Mutating a minibinder against toxin ParE1/3/4

The starting design is a 94-residue minibinder that lays two helices against its target, toxin ParE1/3/4 from Pseudomonadota. All structures and outcomes here are computed, not measured.

Target sequence: MKPVITRRLADTDIETAFSYYMHEAGGAVASDFVEAVDALFSHIEQYPDAGSNHYGEQLDIPGLQHRLLTRFPYVVFYIEQPAYMDVLRVLHQQMDIPAQLQANI

Starting design: MAKRRKRFRDEEDEEDEEEEIEEEEELIERLLENIDRWLRMYEMFLEALMENGGGGSDEQGELAKRFRRHFRRLKRIRRMLKKVLEELEELEEQ

Predicted starting complex, target first:
């Protein structure tokens, strides 16, 4: 089992999404979003190979995997490192994913 | 990559052990920084929940309890990792 380590941009992504849901949908939905993120991170730690590599192949980013959040339109992007799971971003499905991944990687 | 001076003994074994200790220290330091950021995020989430939900419902009480449980777990992990880091630093000094 490899621990998840989130990058600063991924943390900012989560904070932005939480604030959006808190403002637009209320504390219950915002809390469910954080719980979904925590649950997915735990699953990534337990099953490092379970992600899809479709974006990594199209964008030529070696090792890039992604997983969708349960019940939220967000995608978690990560790379397996030797000792940890490196979470790069947590992005809304409607964002320009290629632009977001290439801007700050 | 800063390397310390080595003693004359079994140099290859000492060099490998020192490198492994340094790598583990770097990993633990990254974990601690990440945990500190998440502790700040949970604090912010809890504050936002209390401000927007000042209506004191059973639902808000359960939501606050979820965040406080995560907060306590992360603080416990941070304490354990700090102890491991301290032990590794003492080994490096030998």
């Amino acid at each position: 089992m490899k621990p998840v380590i989130t990058r600063r941009l991924a943390d900012t992504d989560i904070e932005t999404a939480f604030s959006y849901y808190m403002h637009e949908a209320g504390g219950a939905v915002a809390s469910d979003f954080v719980e979904a993120v925590d649950a997915l991170f735990s699953h990534i730690e337990q099953y490092p190979d379970a992600g899809s590599n479709h974006y990594g192949e199209q964008l030529d980013i070696p090792g890039l995997q992604h997983r969708l959040l349960t019940r939220f339109p967000y995608v978690v992007f990560y790379i397996e490192q030797p000792a940890y799971m490196d979470v790069l971003r947590v992005l809304h499905q409607q964002m320009d994913i290629p632009a977001q991944l290439q801007a700050n990687i | 990559m800063a390397k310390r001076r080595k003693r004359f003994r079994d140099e290859e074994d000492e060099e490998d052990e020192e490198e492994e200790i340094e790598e583990e220290e770097e990993l633990i330091e990254r974990l601690l920084e990440n945990i500190d950021r998440w502790l700040r995020m949970y604090e912010m989430f809890l504050e936002a929940l209390m401000e927007n939900g000042g209506g004191g419902s059973d639902e808000q009480g359960e939501l606050a309890k979820r965040f406080r449980r995560h907060f306590r777990r992360l603080k416990r992990i941070r304490r354990m990792l700090k102890k491991v880091l301290e032990e590794l630093e003492e080994l490096e000094e030998q």

Along binder helix 1, L27 through W38 meet the target's P3 to D11 stretch and its loop at Y84, while M41 through N52 follow the target's helices. Binder helix 2 adds L63, R66 and F67 beside target G27 to E35. Each trial mutates the incumbent, the best binder so far. Residues belong to the binder unless identified as the target's.

Trial 1. Problem: How do R30W, N34L and E59I fare? Solution: They score far below the incumbent, with no reliable placement on the target. Leucine cannot reproduce N34's side-chain hydrogen bonds to target T6, and R30's hydrogen bond to target Y84 is also at risk. Either loss could matter.

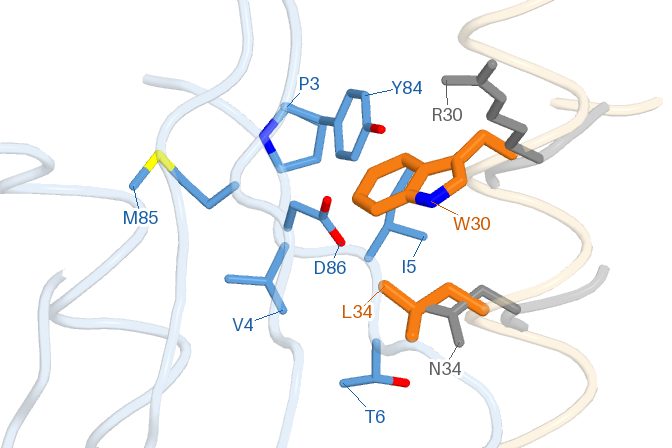
N34L and R30W overlaid on the incumbent's pose near target I5, T6 and Y84, with old side chains gray, new ones orange and target residues blue. These views use one predicted model apiece and draw its polar contacts as dashes; the text goes by what most predictions agree on, which may be fewer bonds.

Trial 2. Problem: What follows from L31N, N34H and Y42Q? Solution: The set is predicted to be strongly deleterious, and its docking is uncertain. L31 normally rests on target P3 and I5, and Y42 on target V34. Polar amides probably cover these nonpolar surfaces poorly.

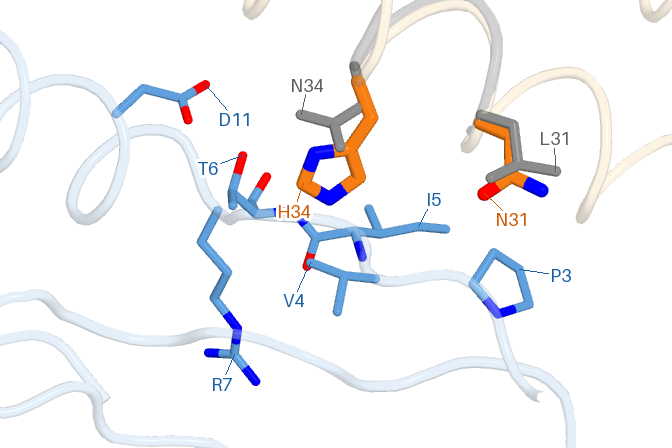
L31N and N34H overlaid on the incumbent's pose near target P3, I5 and T6.

Trial 3. Problem: What do L27P, Y42K and L63F do? Solution: The variant scores far below the incumbent and lacks a dependable pose. Proline may disrupt helix 1 where L27 meets target A83 and Y84, while phenylalanine may crowd target G27 and A28.

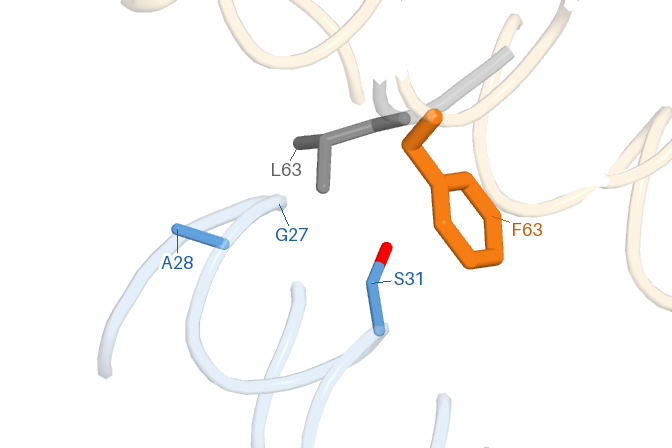
L63F overlaid on the incumbent's pose near target G27, A28 and S31.

Trial 4. Problem: How do L31I, N34L and L63H compare? Solution: They are predicted to be highly deleterious, leaving the new contacts unresolved. Although L31I stays nonpolar, N34L again removes the amide that bonds to target T6, and L63H puts a polar ring at a nonpolar contact.

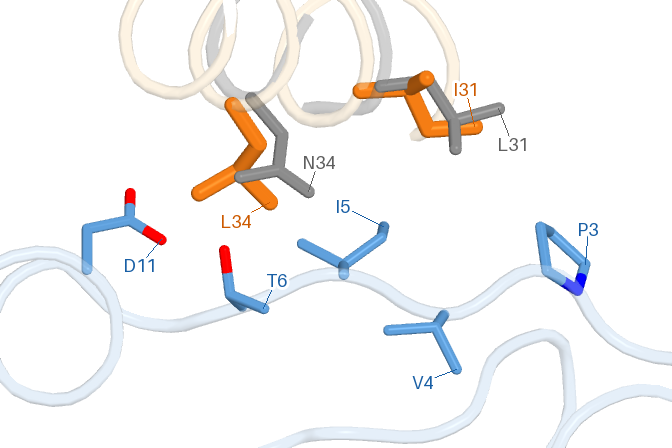
N34L and L31I overlaid on the incumbent's pose near target P3, I5 and T6.

Trial 5. Problem: What is the effect of M41W, N52E and F67Y? Solution: The design scores below the incumbent, with no trustworthy pose. M41 lies against target D11 and E15, and F67 against target F18, S31 and V34. The bulkier replacements may fit awkwardly.

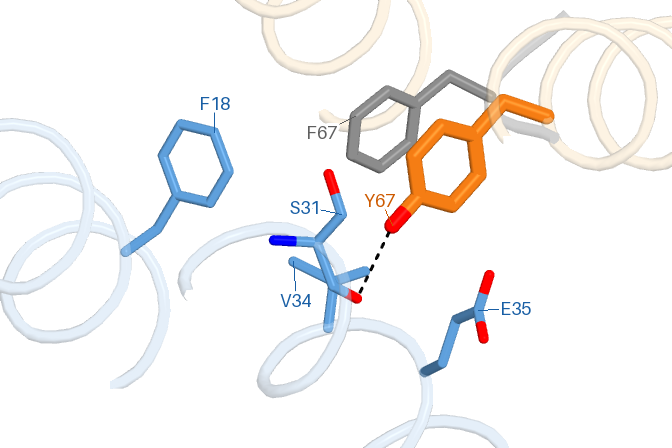
F67Y beside target F18, S31, V34 and E35.

Trial 6. Problem: How does the binder respond to M41N and L49V? Solution: The pair is predicted to be strongly deleterious, and the binder's position becomes unclear. Both side chains shorten, so they may fail to reach target D11 and E15 from position 41, or target G27 from position 49.

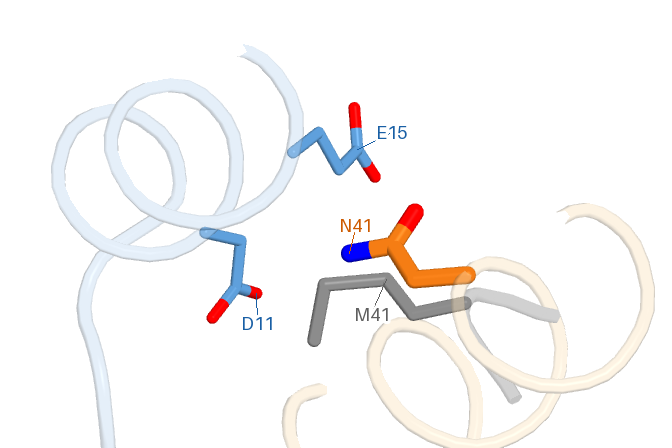
M41N overlaid on the incumbent's pose near target D11 and E15.

Trial 7. Problem: Where do R30K, N34G and N52Q leave the design? Solution: It scores below the incumbent and cannot be placed reliably. Two mutations are conservative, but glycine removes the side chain that meets target I5 and T6, and may also loosen the helix.

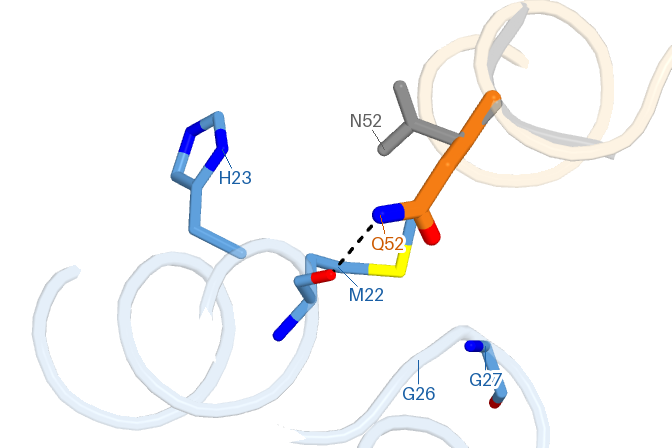
N52Q beside target M22, H23 and G27.

Trial 8. Problem: What comes of L31Q, N34Q and R37K? Solution: Together they score far below the incumbent, without a settled pose. Glutamine lengthens N34's reach, and lysine lacks the branched head of R37, which links target D11 and the backbone of target T6. Geometry may matter here as much as chemical class.

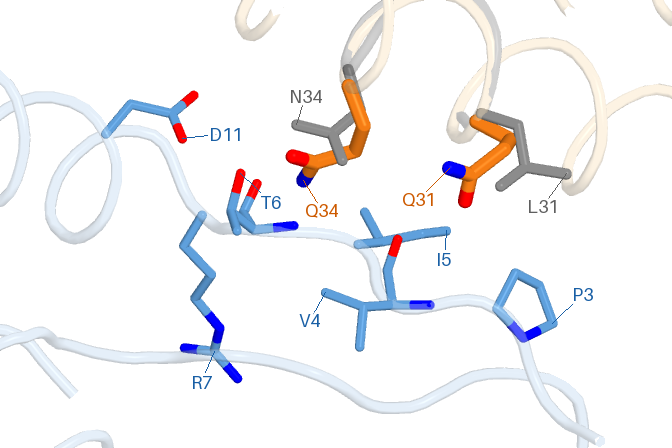
N34Q and L31Q overlaid on the incumbent's pose near target P3, I5 and T6.

Trial 9. Problem: How do N34A, D36T and F45M perform? Solution: A large deleterious effect is predicted, and the new interface is uncertain. Alanine cannot keep N34's hydrogen bonds to target T6. D36 has no steady contact to lose, while F45 touches target E15, F18 and V34. Their contributions cannot be separated.

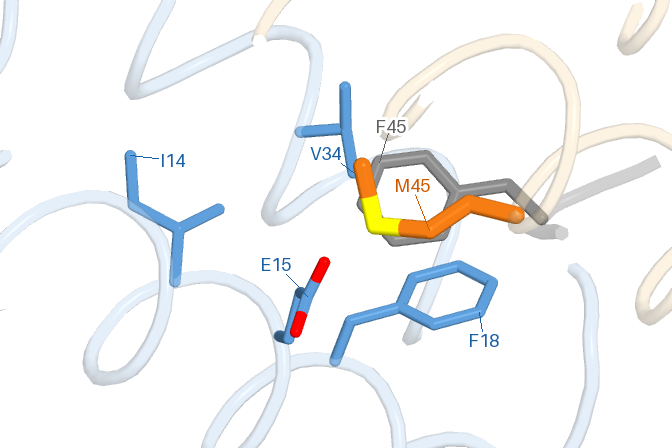
F45M beside target I14, E15, F18 and V34.

Trial 10. Problem: What happens with R30F, M41R and E59I? Solution: The variant scores far below the incumbent, with no convincing placement. Arginine might seem suited to acidic target D11 and E15, but methionine's packing may matter more. Phenylalanine also cannot supply R30's hydrogen bond to target Y84.

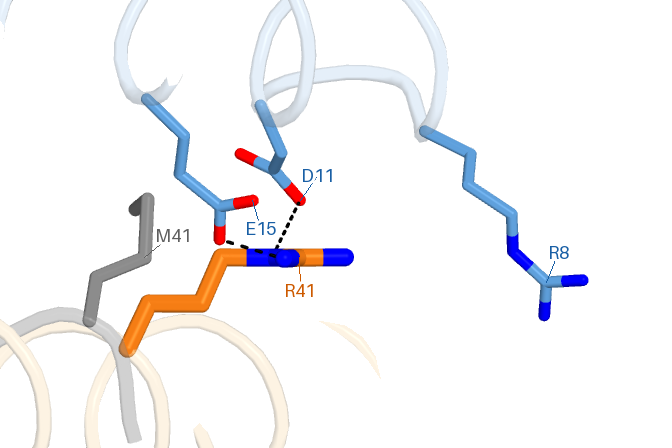
M41R beside target R8, D11 and E15.

Trial 11. Problem: What is predicted for N34L, R37I and Y42G? Solution: They score far below the incumbent, and no clear pose emerges. The mutations strip away polar groups that engage target T6, D11 and D38, plausibly releasing several anchors at once.

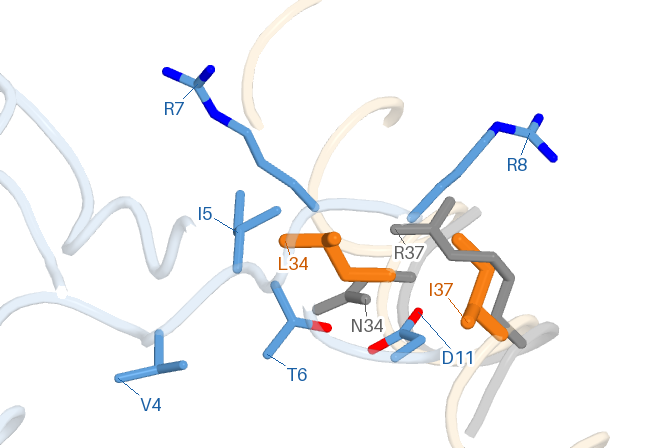
R37I and N34L overlaid on the incumbent's pose near target T6, R8 and D11.

Trial 12. Problem: How do M44R, F45M and G54E fare? Solution: They are predicted to be strongly beneficial, and all three enter the new incumbent. R44 keeps methionine's contact with target E15 and adds a salt bridge to it. Flexible M45 retains target E15, F18 and V34 and reaches target I14, as M41 now does. W38 trades target I14 for target V4, F67 loses target V34, and loop position 54 still has no steady contact. Charge pairing and repacking probably explain the gain, though neither is isolated.

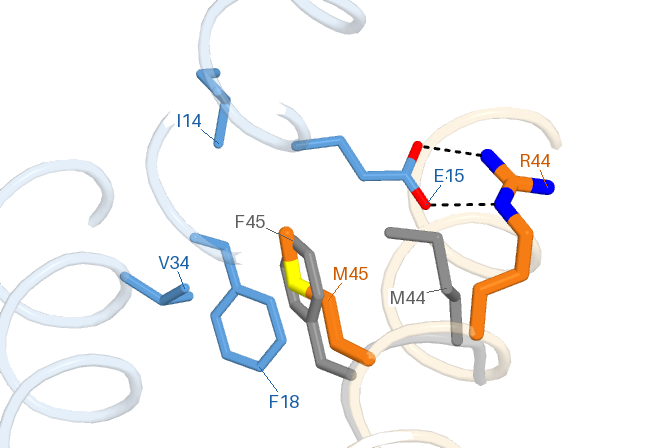
F45M and M44R beside target I14, E15, F18 and V34.

Trial 13. Problem: What do E19Q and F67W do? Solution: The pair scores above the incumbent and is carried forward. W67 keeps target F18 and S31, recovers target V34 and hydrogen-bonds to target S31, which phenylalanine's ring cannot do. Among other shifts, A48 meets target M22, L49 reaches target F18, and H70 hydrogen-bonds to target E35. Position 19 makes no steady contact, so tryptophan is the likelier cause.

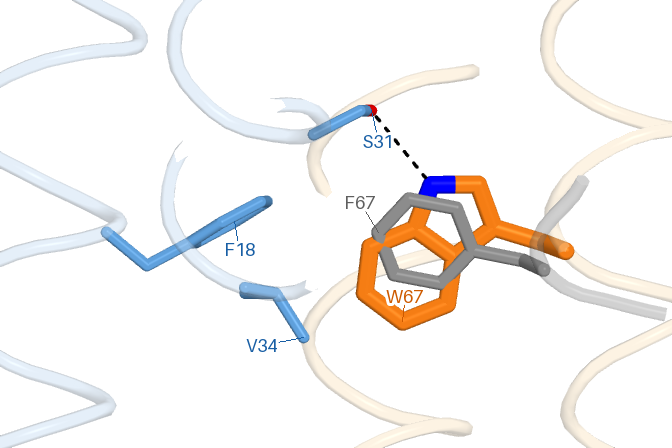
F67W beside target F18, S31 and V34.

Trial 14. Problem: What follows from A48I and R66F? Solution: The combination is predicted to be deleterious. I48 adds contact with target F18, but F66 merely leans on target E35, where R66 forms salt bridges with both target D32 and E35. H70 also loses its hydrogen bond. The extra packing apparently cannot repay these polar losses.

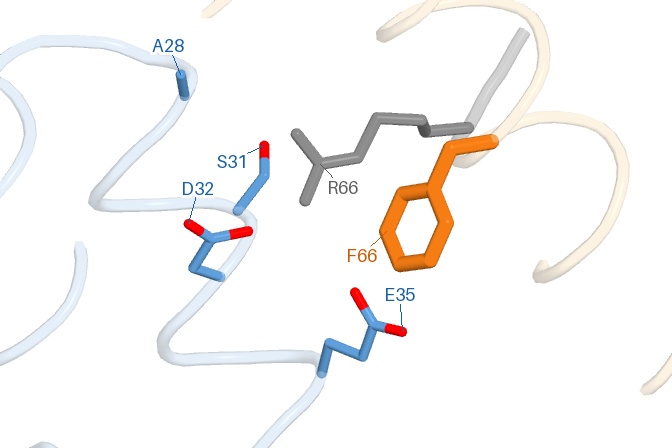
R66F beside target S31, D32 and E35.

Trial 15. Problem: How do R37Q and Y42F compare? Solution: They score far below the incumbent, and docking becomes unreliable. Glutamine lacks the charge for R37's salt bridge to target D11, and phenylalanine lacks the hydroxyl that Y42 offers target D38. At least one of these interactions probably matters greatly.

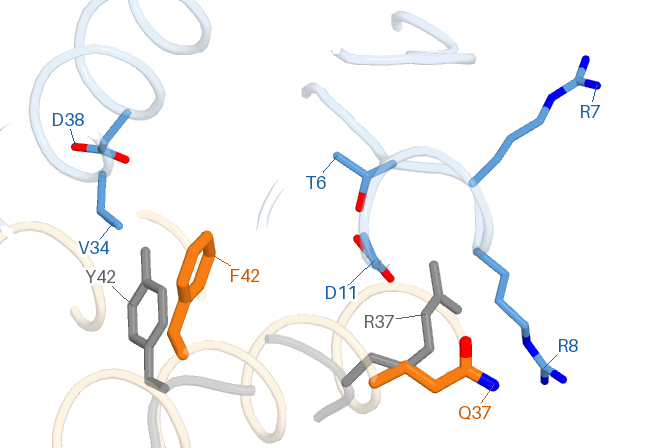
R37Q and Y42F beside target T6, D11, V34 and D38.

Trial 16. Problem: What comes of I35A, L49W and E59Q? Solution: The set is predicted to be highly deleterious. W49 gains a hydrogen bond to the backbone of target G27 but gives up leucine's contact with target F18, while A48 loses target M22 and L63 loses target G27. The large ring may displace its neighbours. Positions 35 and 59 have no steady target contact, although I35A could affect the fold.

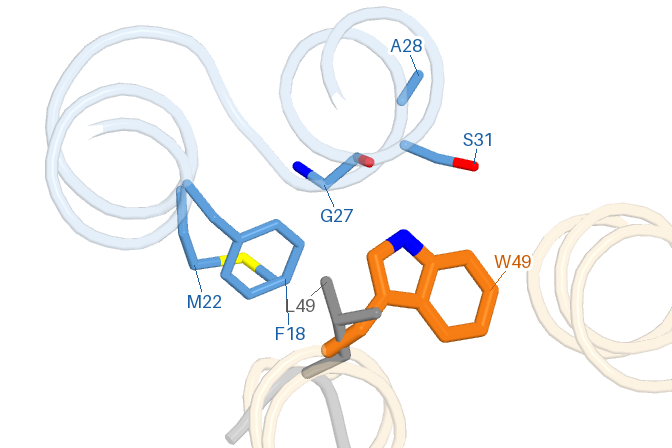
L49W beside target F18, M22 and G27.

Trial 17. Problem: Where do W38H, L49W and W67F leave the design? Solution: It scores far below the incumbent. H38 keeps the hydrogen bonds to target T6 and D11 but no longer reaches target F41. F67 loses the hydrogen bond to target S31, and R30 parts from target Y84. W49 retains target F18 this time, so losing that contact cannot explain both L49W results. The smaller rings at 38 and 67 may contribute.

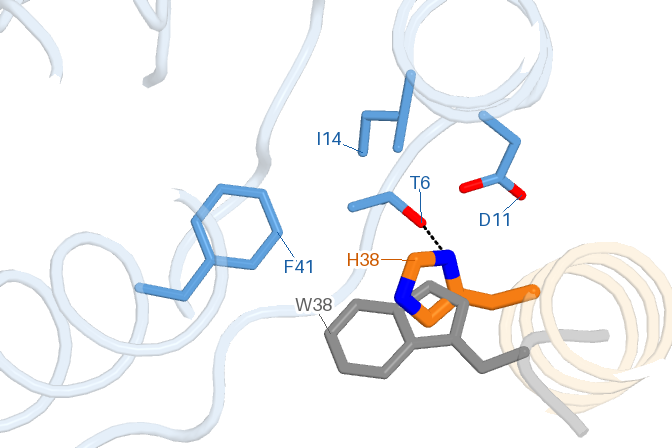
W38H beside target T6, D11, I14 and F41.

The best design comes from trial 13. It carries E19Q, M44R, F45M, G54E and F67W, scores far above the start and has a confidently predicted interface.

Final design: MAKRRKRFRDEEDEEDEEQEIEEEEELIERLLENIDRWLRMYERMLEALMENGEGGSDEQGELAKRWRRHFRRLKRIRRMLKKVLEELEELEEQ

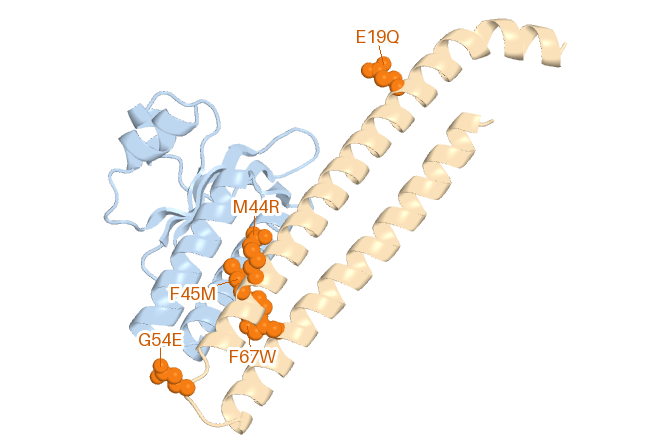
The final complex, with the target pale blue, the binder pale orange and side chains that differ from the start as orange spheres.

The predictions favor a binder that keeps N34, R37 and W38 as hydrogen-bonding partners around target T6 and D11, flanked by nonpolar L27 and L31 and by R30 on target Y84. Along the target's helices, they favor flexible methionines at 41 and 45 over target I14, leucine at 49, and tryptophan at 67 to cover target F18 and V34 while bonding to target S31. Acidic residues need suitable partners: R44 for target E15, R66 for target D32 and E35, and Y42's hydroxyl for target D38.

Because mutations always come in groups, the cautions about single positions are inferences. The predictions argue against replacing N34, R37 or Y42 even conservatively, putting proline in helix 1, making positions 31 or 41 polar, shrinking W38, resizing L49, or trading R66's charge for an aromatic ring.